# Editing a nanobody against a bacterial sterol-binding protein

Target, a bacterial sterol-binding protein (possibly a single domain of it): MTTAREKMKEIGERLAARSAEASSIGGVFRFDLQGEGGGTFLVNLRDAIGVQEGDGPAACTLRLSTGDFLDLVAGKVSGQELFFGQRLTVEGDMGLALKLQALMDLLR

Starting nanobody, numbered sequentially rather than by an antibody scheme: QVQLVESGGGLVQAGGSLRLSCAASGFTSDYAILAWYRQAPGKEREWVAAIIVPGDETKYADSVKGRFTISRDNAKNTVYLQMNSLKPEDTAVYYCYVWGLRNYWGQGTQVTVSA

Modelled complex:
Amino acid sequence: MTTAREKMKEIGERLAARSAEASSIGGVFRFDLQGEGGGTFLVNLRDAIGVQEGDGPAACTLRLSTGDFLDLVAGKVSGQELFFGQRLTVEGDMGLALKLQALMDLLR
Amino acid sequence: QVQLVESGGGLVQAGGSLRLSCAASGFTSDYAILAWYRQAPGKEREWVAAIIVPGDETKYADSVKGRFTISRDNAKNTVYLQMNSLKPEDTAVYYCYVWGLRNYWGQGTQVTVSA
């Protein structure tokens, strides 16, 4: 069973390997991952490309279950499906949130 | 599939108004977020406004709140951006964007605001 922390560590490594593409997205996403194995994570695509566990300043916040997050990263579900199914909530900068697919493309 | 065509751009003096249109062909989803972005020369593309379908809840970047209004006509598959009180810093190529089952960008329309 993959935890959010384990997956986020992989994500950080992939972002570092593709840092120019990551910085072209820009901004900082906060992921509030609910349920077992979850947590709060900052995905920085602006200045310090990478992932930091814990709370902090972010341009937008995405709230979803840990299971849905893992499925999203794996490509089993889209952000659109989660948002309109009321399984993903978005707070803050909508413009950054709408780049979620670009972020997911970097992680695959 | 979906093709997005922006129109209504042009040259206008500061304080003026323009209305941009984005006509979608092949757009059939009842669940989408329709948005406008803009890109000034030498700058990164930035978000301007969004409208959520269904429900038509709107969101705006701070730099355009109170001056710009996003709207749509579902029967015509068209989204609009009404831009009032234009400033030179609004000068950019404006892009229509659809976030849905698939994501699409338009080719852009130039807006130039002279001092």

All structures and effects on binding described here were computed, not measured in experiments.

## Trial 1: A32V

The edit A32V, in the nanobody's CDR1, made predicted affinity rise sharply. Alanine and valine both only grazed target F84, so the contacts did not explain the gain. The branched valine may have steadied the loop. This variant became the parent sequence, the basis for further edits.

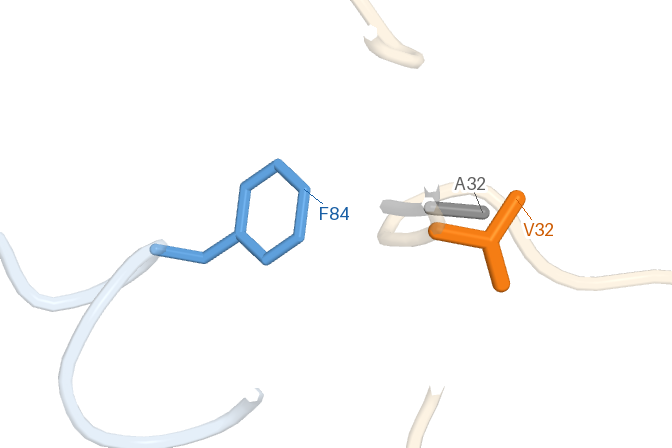
A32V beside target F84, with the old side chain in gray, the new one in orange and the target in blue. Dashes in these pictures mark polar contacts in a single prediction; the text goes by what most predictions agree on, which may be fewer bonds.

## Trial 2: W99F

With W99F in CDR3, predicted affinity fell steeply. The tryptophan had rested against target G79, Q80, F83 and L98, bridging two helical stretches, whereas the variant could not be placed reliably on the target. In this sequence, a smaller ring was apparently not enough to hold the site. W99 was retained.

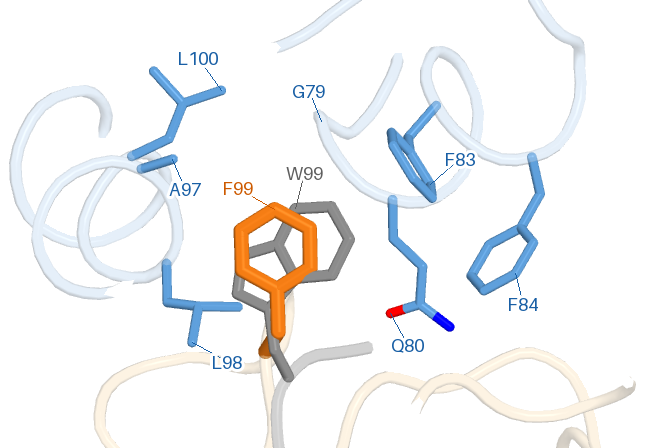
W99F among target residues including G79, Q80, F83 and L98.

## Trial 3: V32M

Predicted affinity fell far below that of the parent sequence with the CDR1 edit V32M. Methionine, like valine, hardly reached target F84, and although binder W99 gained contact with F84, that did not compensate. The longer side chain may have fitted poorly within the loop, and valine stayed.

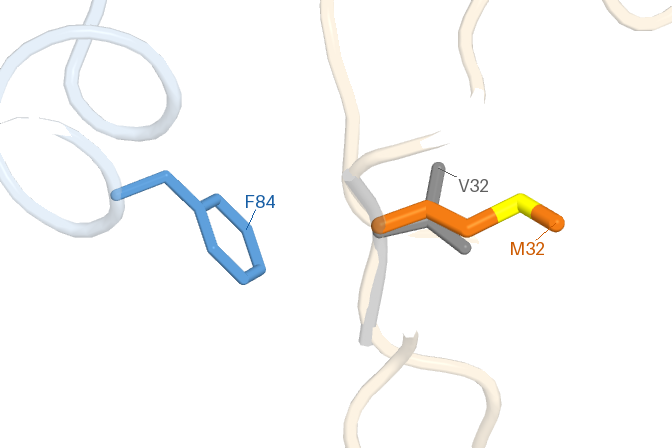
V32M next to target F84.

## Trial 4: L101E

The CDR3 edit L101E left predicted affinity essentially unchanged. Leucine had lain against target Q80 and E81, while glutamate merely brushed Q80. Since losing this contact and adding a negative charge made so little difference, the leucine's packing against these polar residues probably contributed little. The edit was not carried forward.

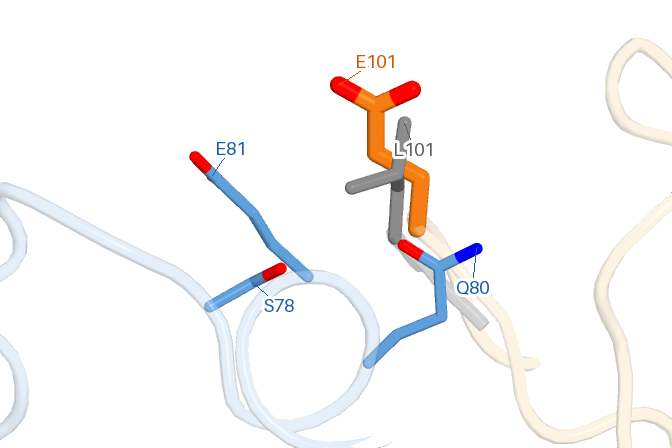
L101E with target S78, Q80 and E81.

## Trial 5: V32Y

V32Y, in CDR1, brought a large fall in predicted affinity. Valine had made only glancing contact with target F84, yet tyrosine left the complex without a dependable model. Together with the methionine result, this suggested a size limit at binder position 32, with room for more than alanine but not for a long chain or a ring. The parent sequence kept V32.

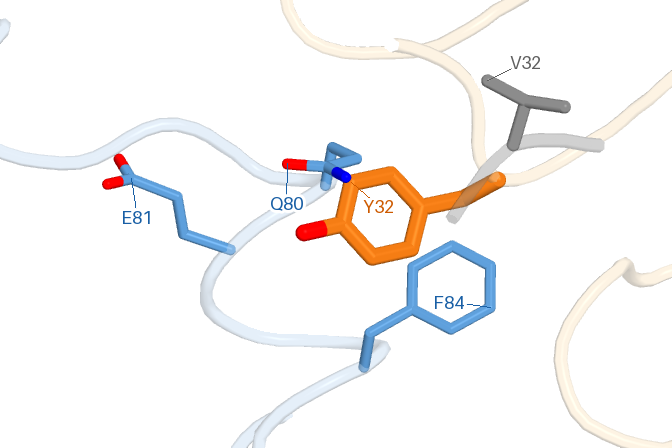
V32Y overlaid on the parent sequence's pose, near target Q80, E81 and F84.

## Trial 6: W99L

When CDR3 received W99L, predicted affinity fell heavily. No convincing binding arrangement replaced the one in which tryptophan had covered target G79, Q80, F83 and L98. Leucine is hydrophobic but lacks a broad, flat face, so hydrophobicity alone seemed insufficient here. The edit was discarded.

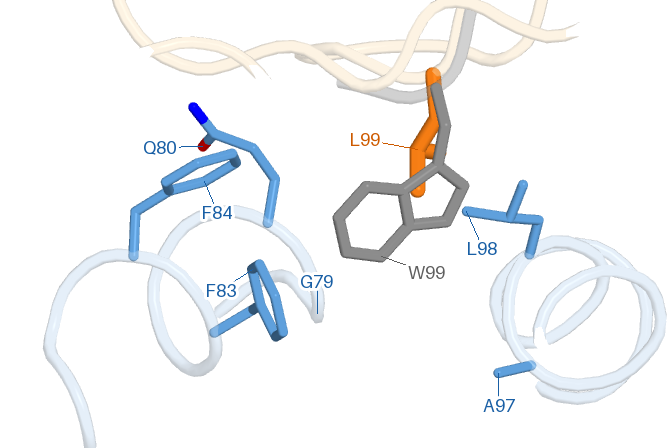
W99L superimposed on the parent sequence's pose, with target residues including Q80, F83, F84 and L98.

## Trial 7: I33F

Predicted affinity fell sharply after I33F in CDR1. Isoleucine had nestled against the hydrophobic target residues F83 and L98, and with phenylalanine the nanobody's placement became uncertain. A rigid ring may have been too bulky for a space that suited a branched aliphatic chain. I33 remained.

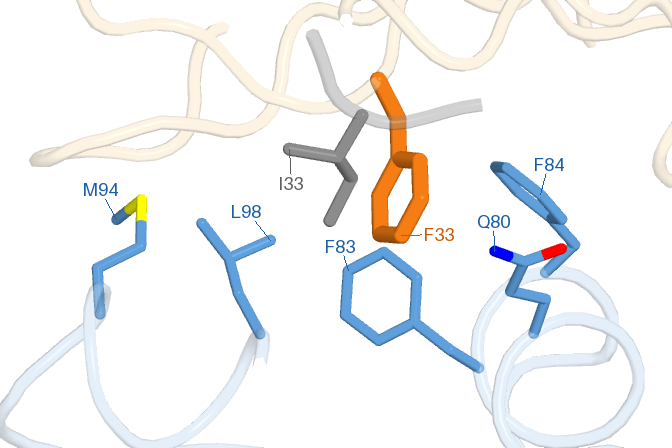
I33F among target Q80, F83, F84, M94 and L98.

## Trial 8: G100R

The CDR3 edit G100R caused a steep fall in predicted affinity and was dropped. Glycine had scarcely met target Q80, and the arginine variant yielded no trustworthy complex. Glycine takes little space and permits unusual backbone angles, either of which might have mattered next to binder W99.

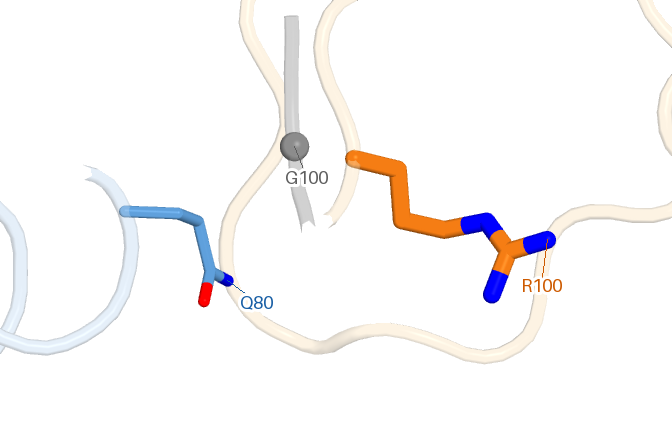
G100R laid over the parent sequence's pose, beside target Q80.

## Trial 9: N103Y

With N103Y in CDR3, predicted affinity rose. Asparagine had only skimmed target Q101, but tyrosine lay against target Q101 and A102 and formed a hydrogen bond to target D105. Its ring could cover helical surface while its hydroxyl reached an acidic partner, a plausible reason for the gain.

Elsewhere, binder I33 picked up contact with target F84, and binder Y37 with target K99, which may also have helped. The parent sequence now carried A32V/N103Y.

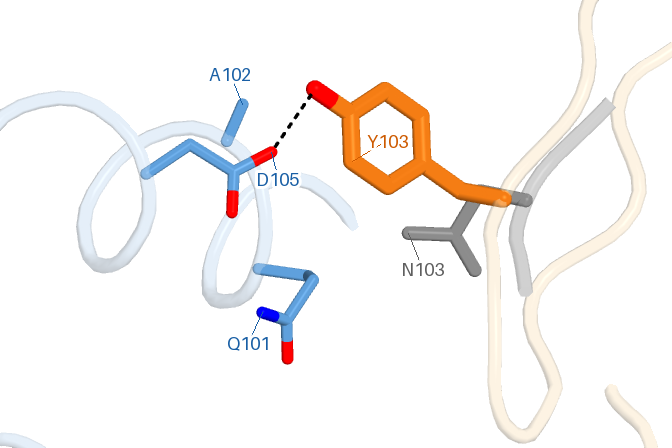
N103Y alongside target Q101, A102 and D105.

## Trial 10: L101P

A large fall in predicted affinity followed L101P in CDR3. Leucine had contacted target Q80 and E81, while the proline variant had no well-defined position on the target. Glutamate had given up most of those contacts harmlessly, so the likelier cause was proline's restriction of the backbone in this version of the loop. The parent sequence was unchanged.

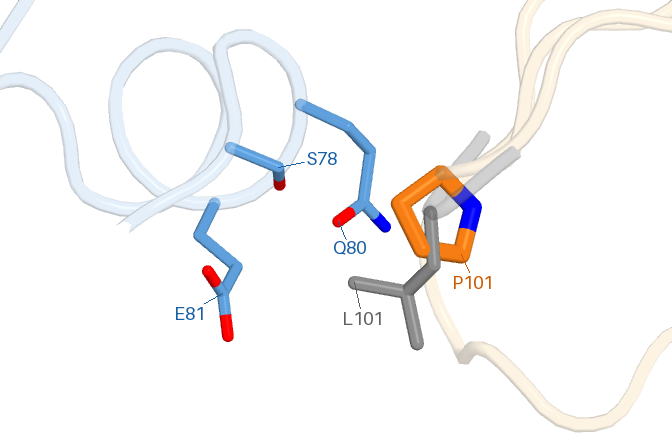
L101P overlaid on the parent sequence's pose, with target S78, Q80 and E81.

## Trial 11: Y103P

Y103P, also in CDR3, made predicted affinity fall a long way. Tyrosine had engaged target Q101, A102 and D105, and the variant could not be modelled on the target with confidence. Proline has neither the reach nor the hydroxyl for those interactions, and it may also have distorted the end of the loop. Y103 was kept.

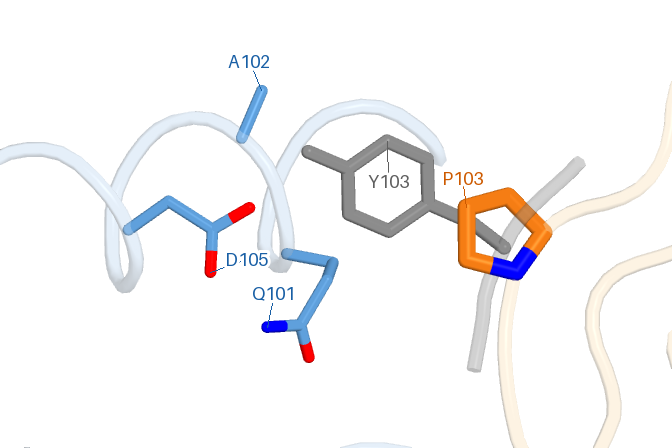
Y103P near target Q101, A102 and D105.

## Trial 12: Y97L

Predicted affinity fell steeply with Y97L, at the start of CDR3. Tyrosine had both leaned on target L98 and hydrogen-bonded to its backbone, whereas the leucine variant found no reliable binding mode. A leucine side chain cannot make that bond, although the trial did not separate loss of the hydroxyl from loss of the ring. The edit was set aside.

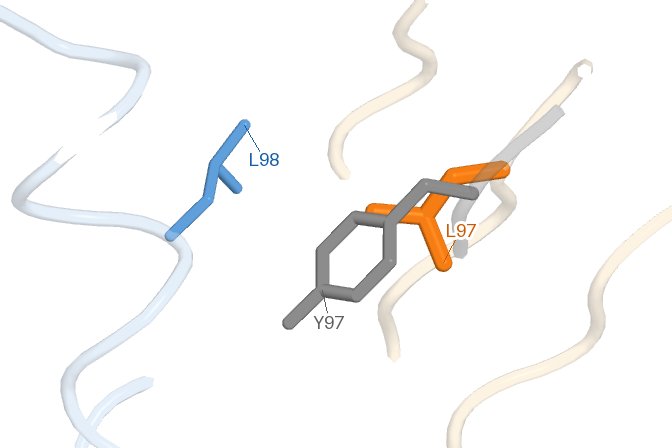
Y97L next to target L98.

## Trial 13: A50V

After the CDR2 edit A50V, predicted affinity fell sharply. Alanine had lightly touched target M94 and L98. Valine made firmer contact with M94, but binder Y37 lost its contact with target K99. The added bulk may have shifted the nanobody's seating, costing more than the local contact was worth. Alanine stayed.

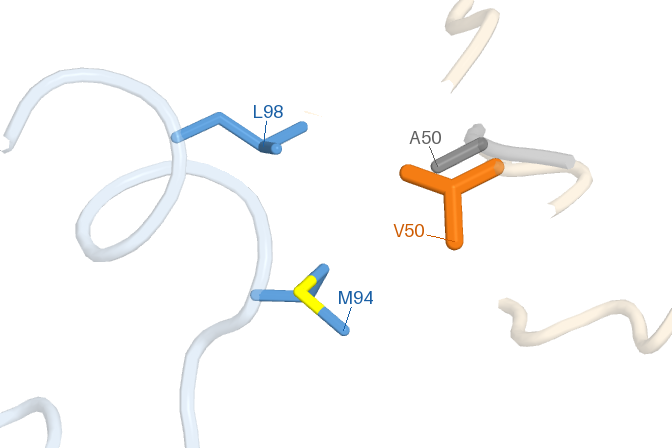
A50V with target M94 and L98.

## Trial 14: S29F/W99F/L101P

The combination S29F/W99F/L101P, spanning CDR1 and CDR3, made predicted affinity rise. Binder S29 had grazed target Q80, while F29 had no consistent partner on the target. Binder F99 kept the tryptophan's contacts with target G79, Q80 and L98, but exchanged target F83 for Q101. Binder P101 still met target Q80, though no longer E81.

W99F and L101P had each been very damaging alone, so their effects evidently depended on context. Perhaps proline favored a loop shape that suited the smaller ring. However, S29F was never tried alone, and the earlier W99F trial lacked Y103, so no single edit could be credited. All three joined the parent sequence.

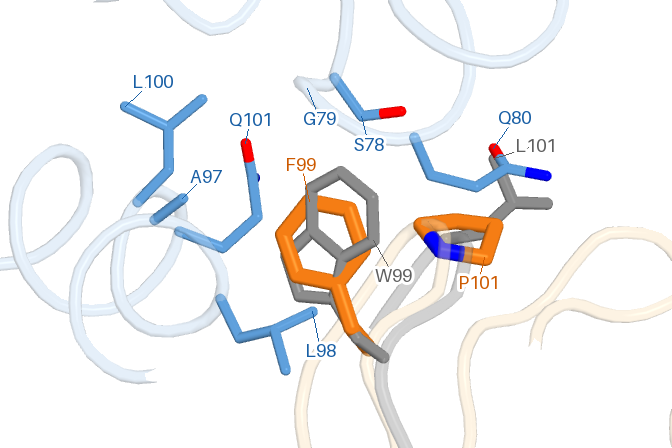
W99F/L101P among target residues including G79, Q80, L98 and Q101.

## Trial 15: I52Y

Predicted affinity held about level with I52Y in CDR2. Isoleucine had sat against target F83 and F84, and tyrosine sat against target F83 and M94. One hydrophobic contact seemed to substitute for another, suggesting more room here than at binder position 33. The parent sequence retained I52.

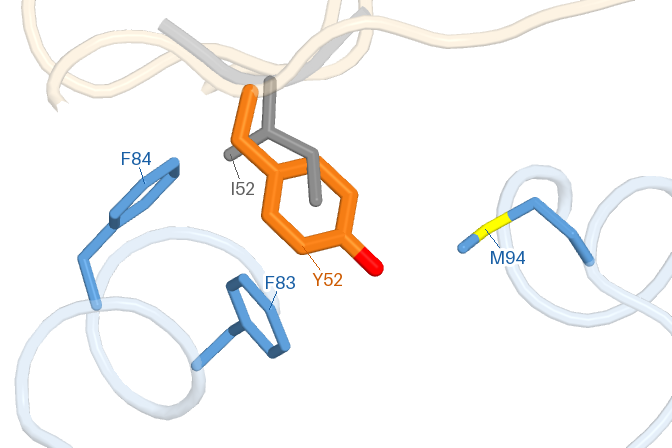
I52Y beside target F83, F84 and M94.

## Trial 16: Y31L

Y31L, in CDR1, made no appreciable difference to predicted affinity. Both residues touched target F84 and used their backbone to hydrogen-bond to target Q80. Such a bond needs no particular side chain, and leucine apparently served as well as tyrosine against the target's ring. The edit was not adopted.

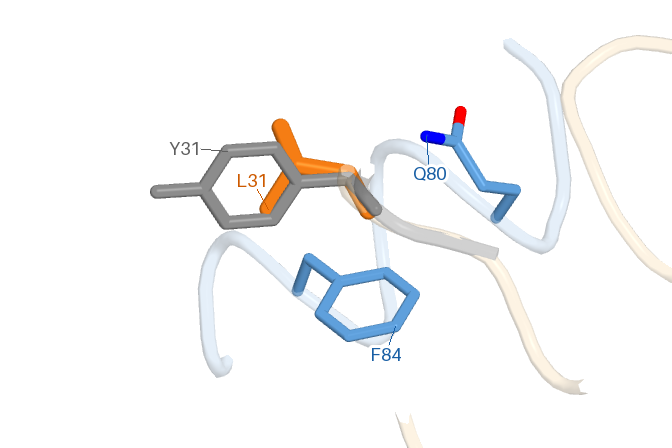
Y31L with target Q80 and F84.

## Trial 17: I33W/K59M/Y97W

With I33W/K59M/Y97W, one edit in each CDR, predicted affinity fell heavily. Binder I33 had contacted target F83, F84, M94 and L98, binder K59 had lain along target M94, and binder Y97 had held target L98 through packing and a hydrogen bond. The variant gave no credible docked structure. The two tryptophans may have crowded the interface, but the effects of the three edits could not be separated, and none was kept.

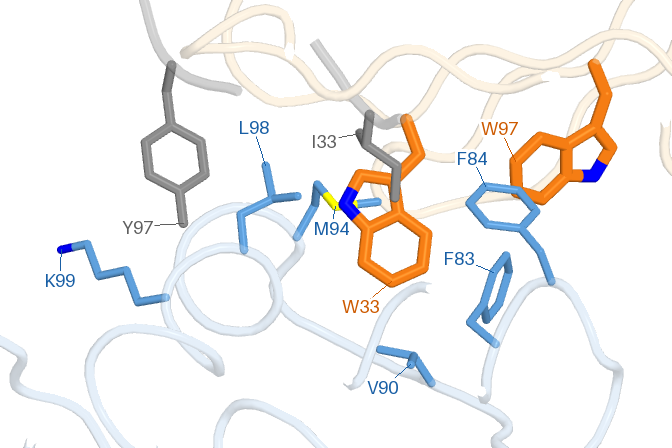
I33W/Y97W among target residues including F83, F84, M94 and L98.

## The resulting design

The best design carried S29F/A32V/W99F/L101P/N103Y. Its predicted affinity was far above that of the starting nanobody, and its interface was modelled with confidence.

Final sequence: QVQLVESGGGLVQAGGSLRLSCAASGFTFDYVILAWYRQAPGKEREWVAAIIVPGDETKYADSVKGRFTISRDNAKNTVYLQMNSLKPEDTAVYYCYVFGPRYYWGQGTQVTVSA

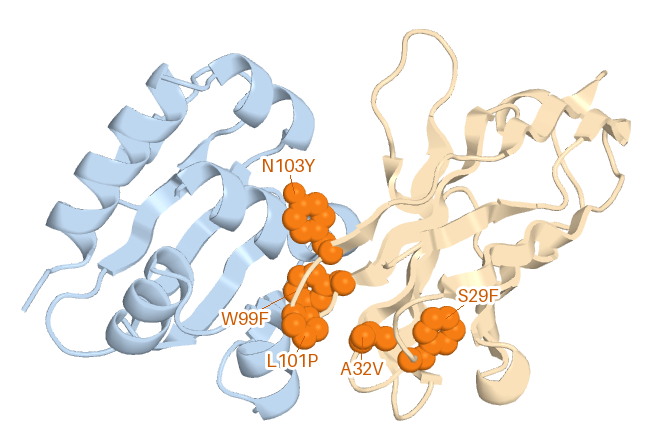
The whole final complex, with the target in pale blue, the nanobody in pale orange and the side chains that differ from the start as orange spheres.

## What this target wants from a binder

The predictions favored close-fitting hydrophobic cover for a mostly helical patch formed by target F83, F84, M94 and L98. Isoleucine at binder position 33 reached across this patch, supported by binder Y31, W47, I52 and K59. Binder positions 31 and 52 accepted both the aliphatic and the aromatic side chains tried.

Tyrosines that combined packing with a hydrogen bond were also favored. Binder Y97 bonded to the backbone of target L98, and binder Y103 extended the interface to target D105. Framework Y37 bonded to the backbone of target G95, although neither it nor W47 was varied.

Against target G79, Q80 and L98, the predictions preferred an aromatic residue at binder position 99. Tryptophan was the best of those tried alongside L101, while phenylalanine did well in the company of F29, P101 and Y103.

Binder positions with little target contact mattered too, with valine favored at 32, alanine at 50 and glycine at 100. The predictions argued against extra bulk at those sites or at 33, against giving up the tyrosines at 97 and 103, and against making either W99F or L101P on its own.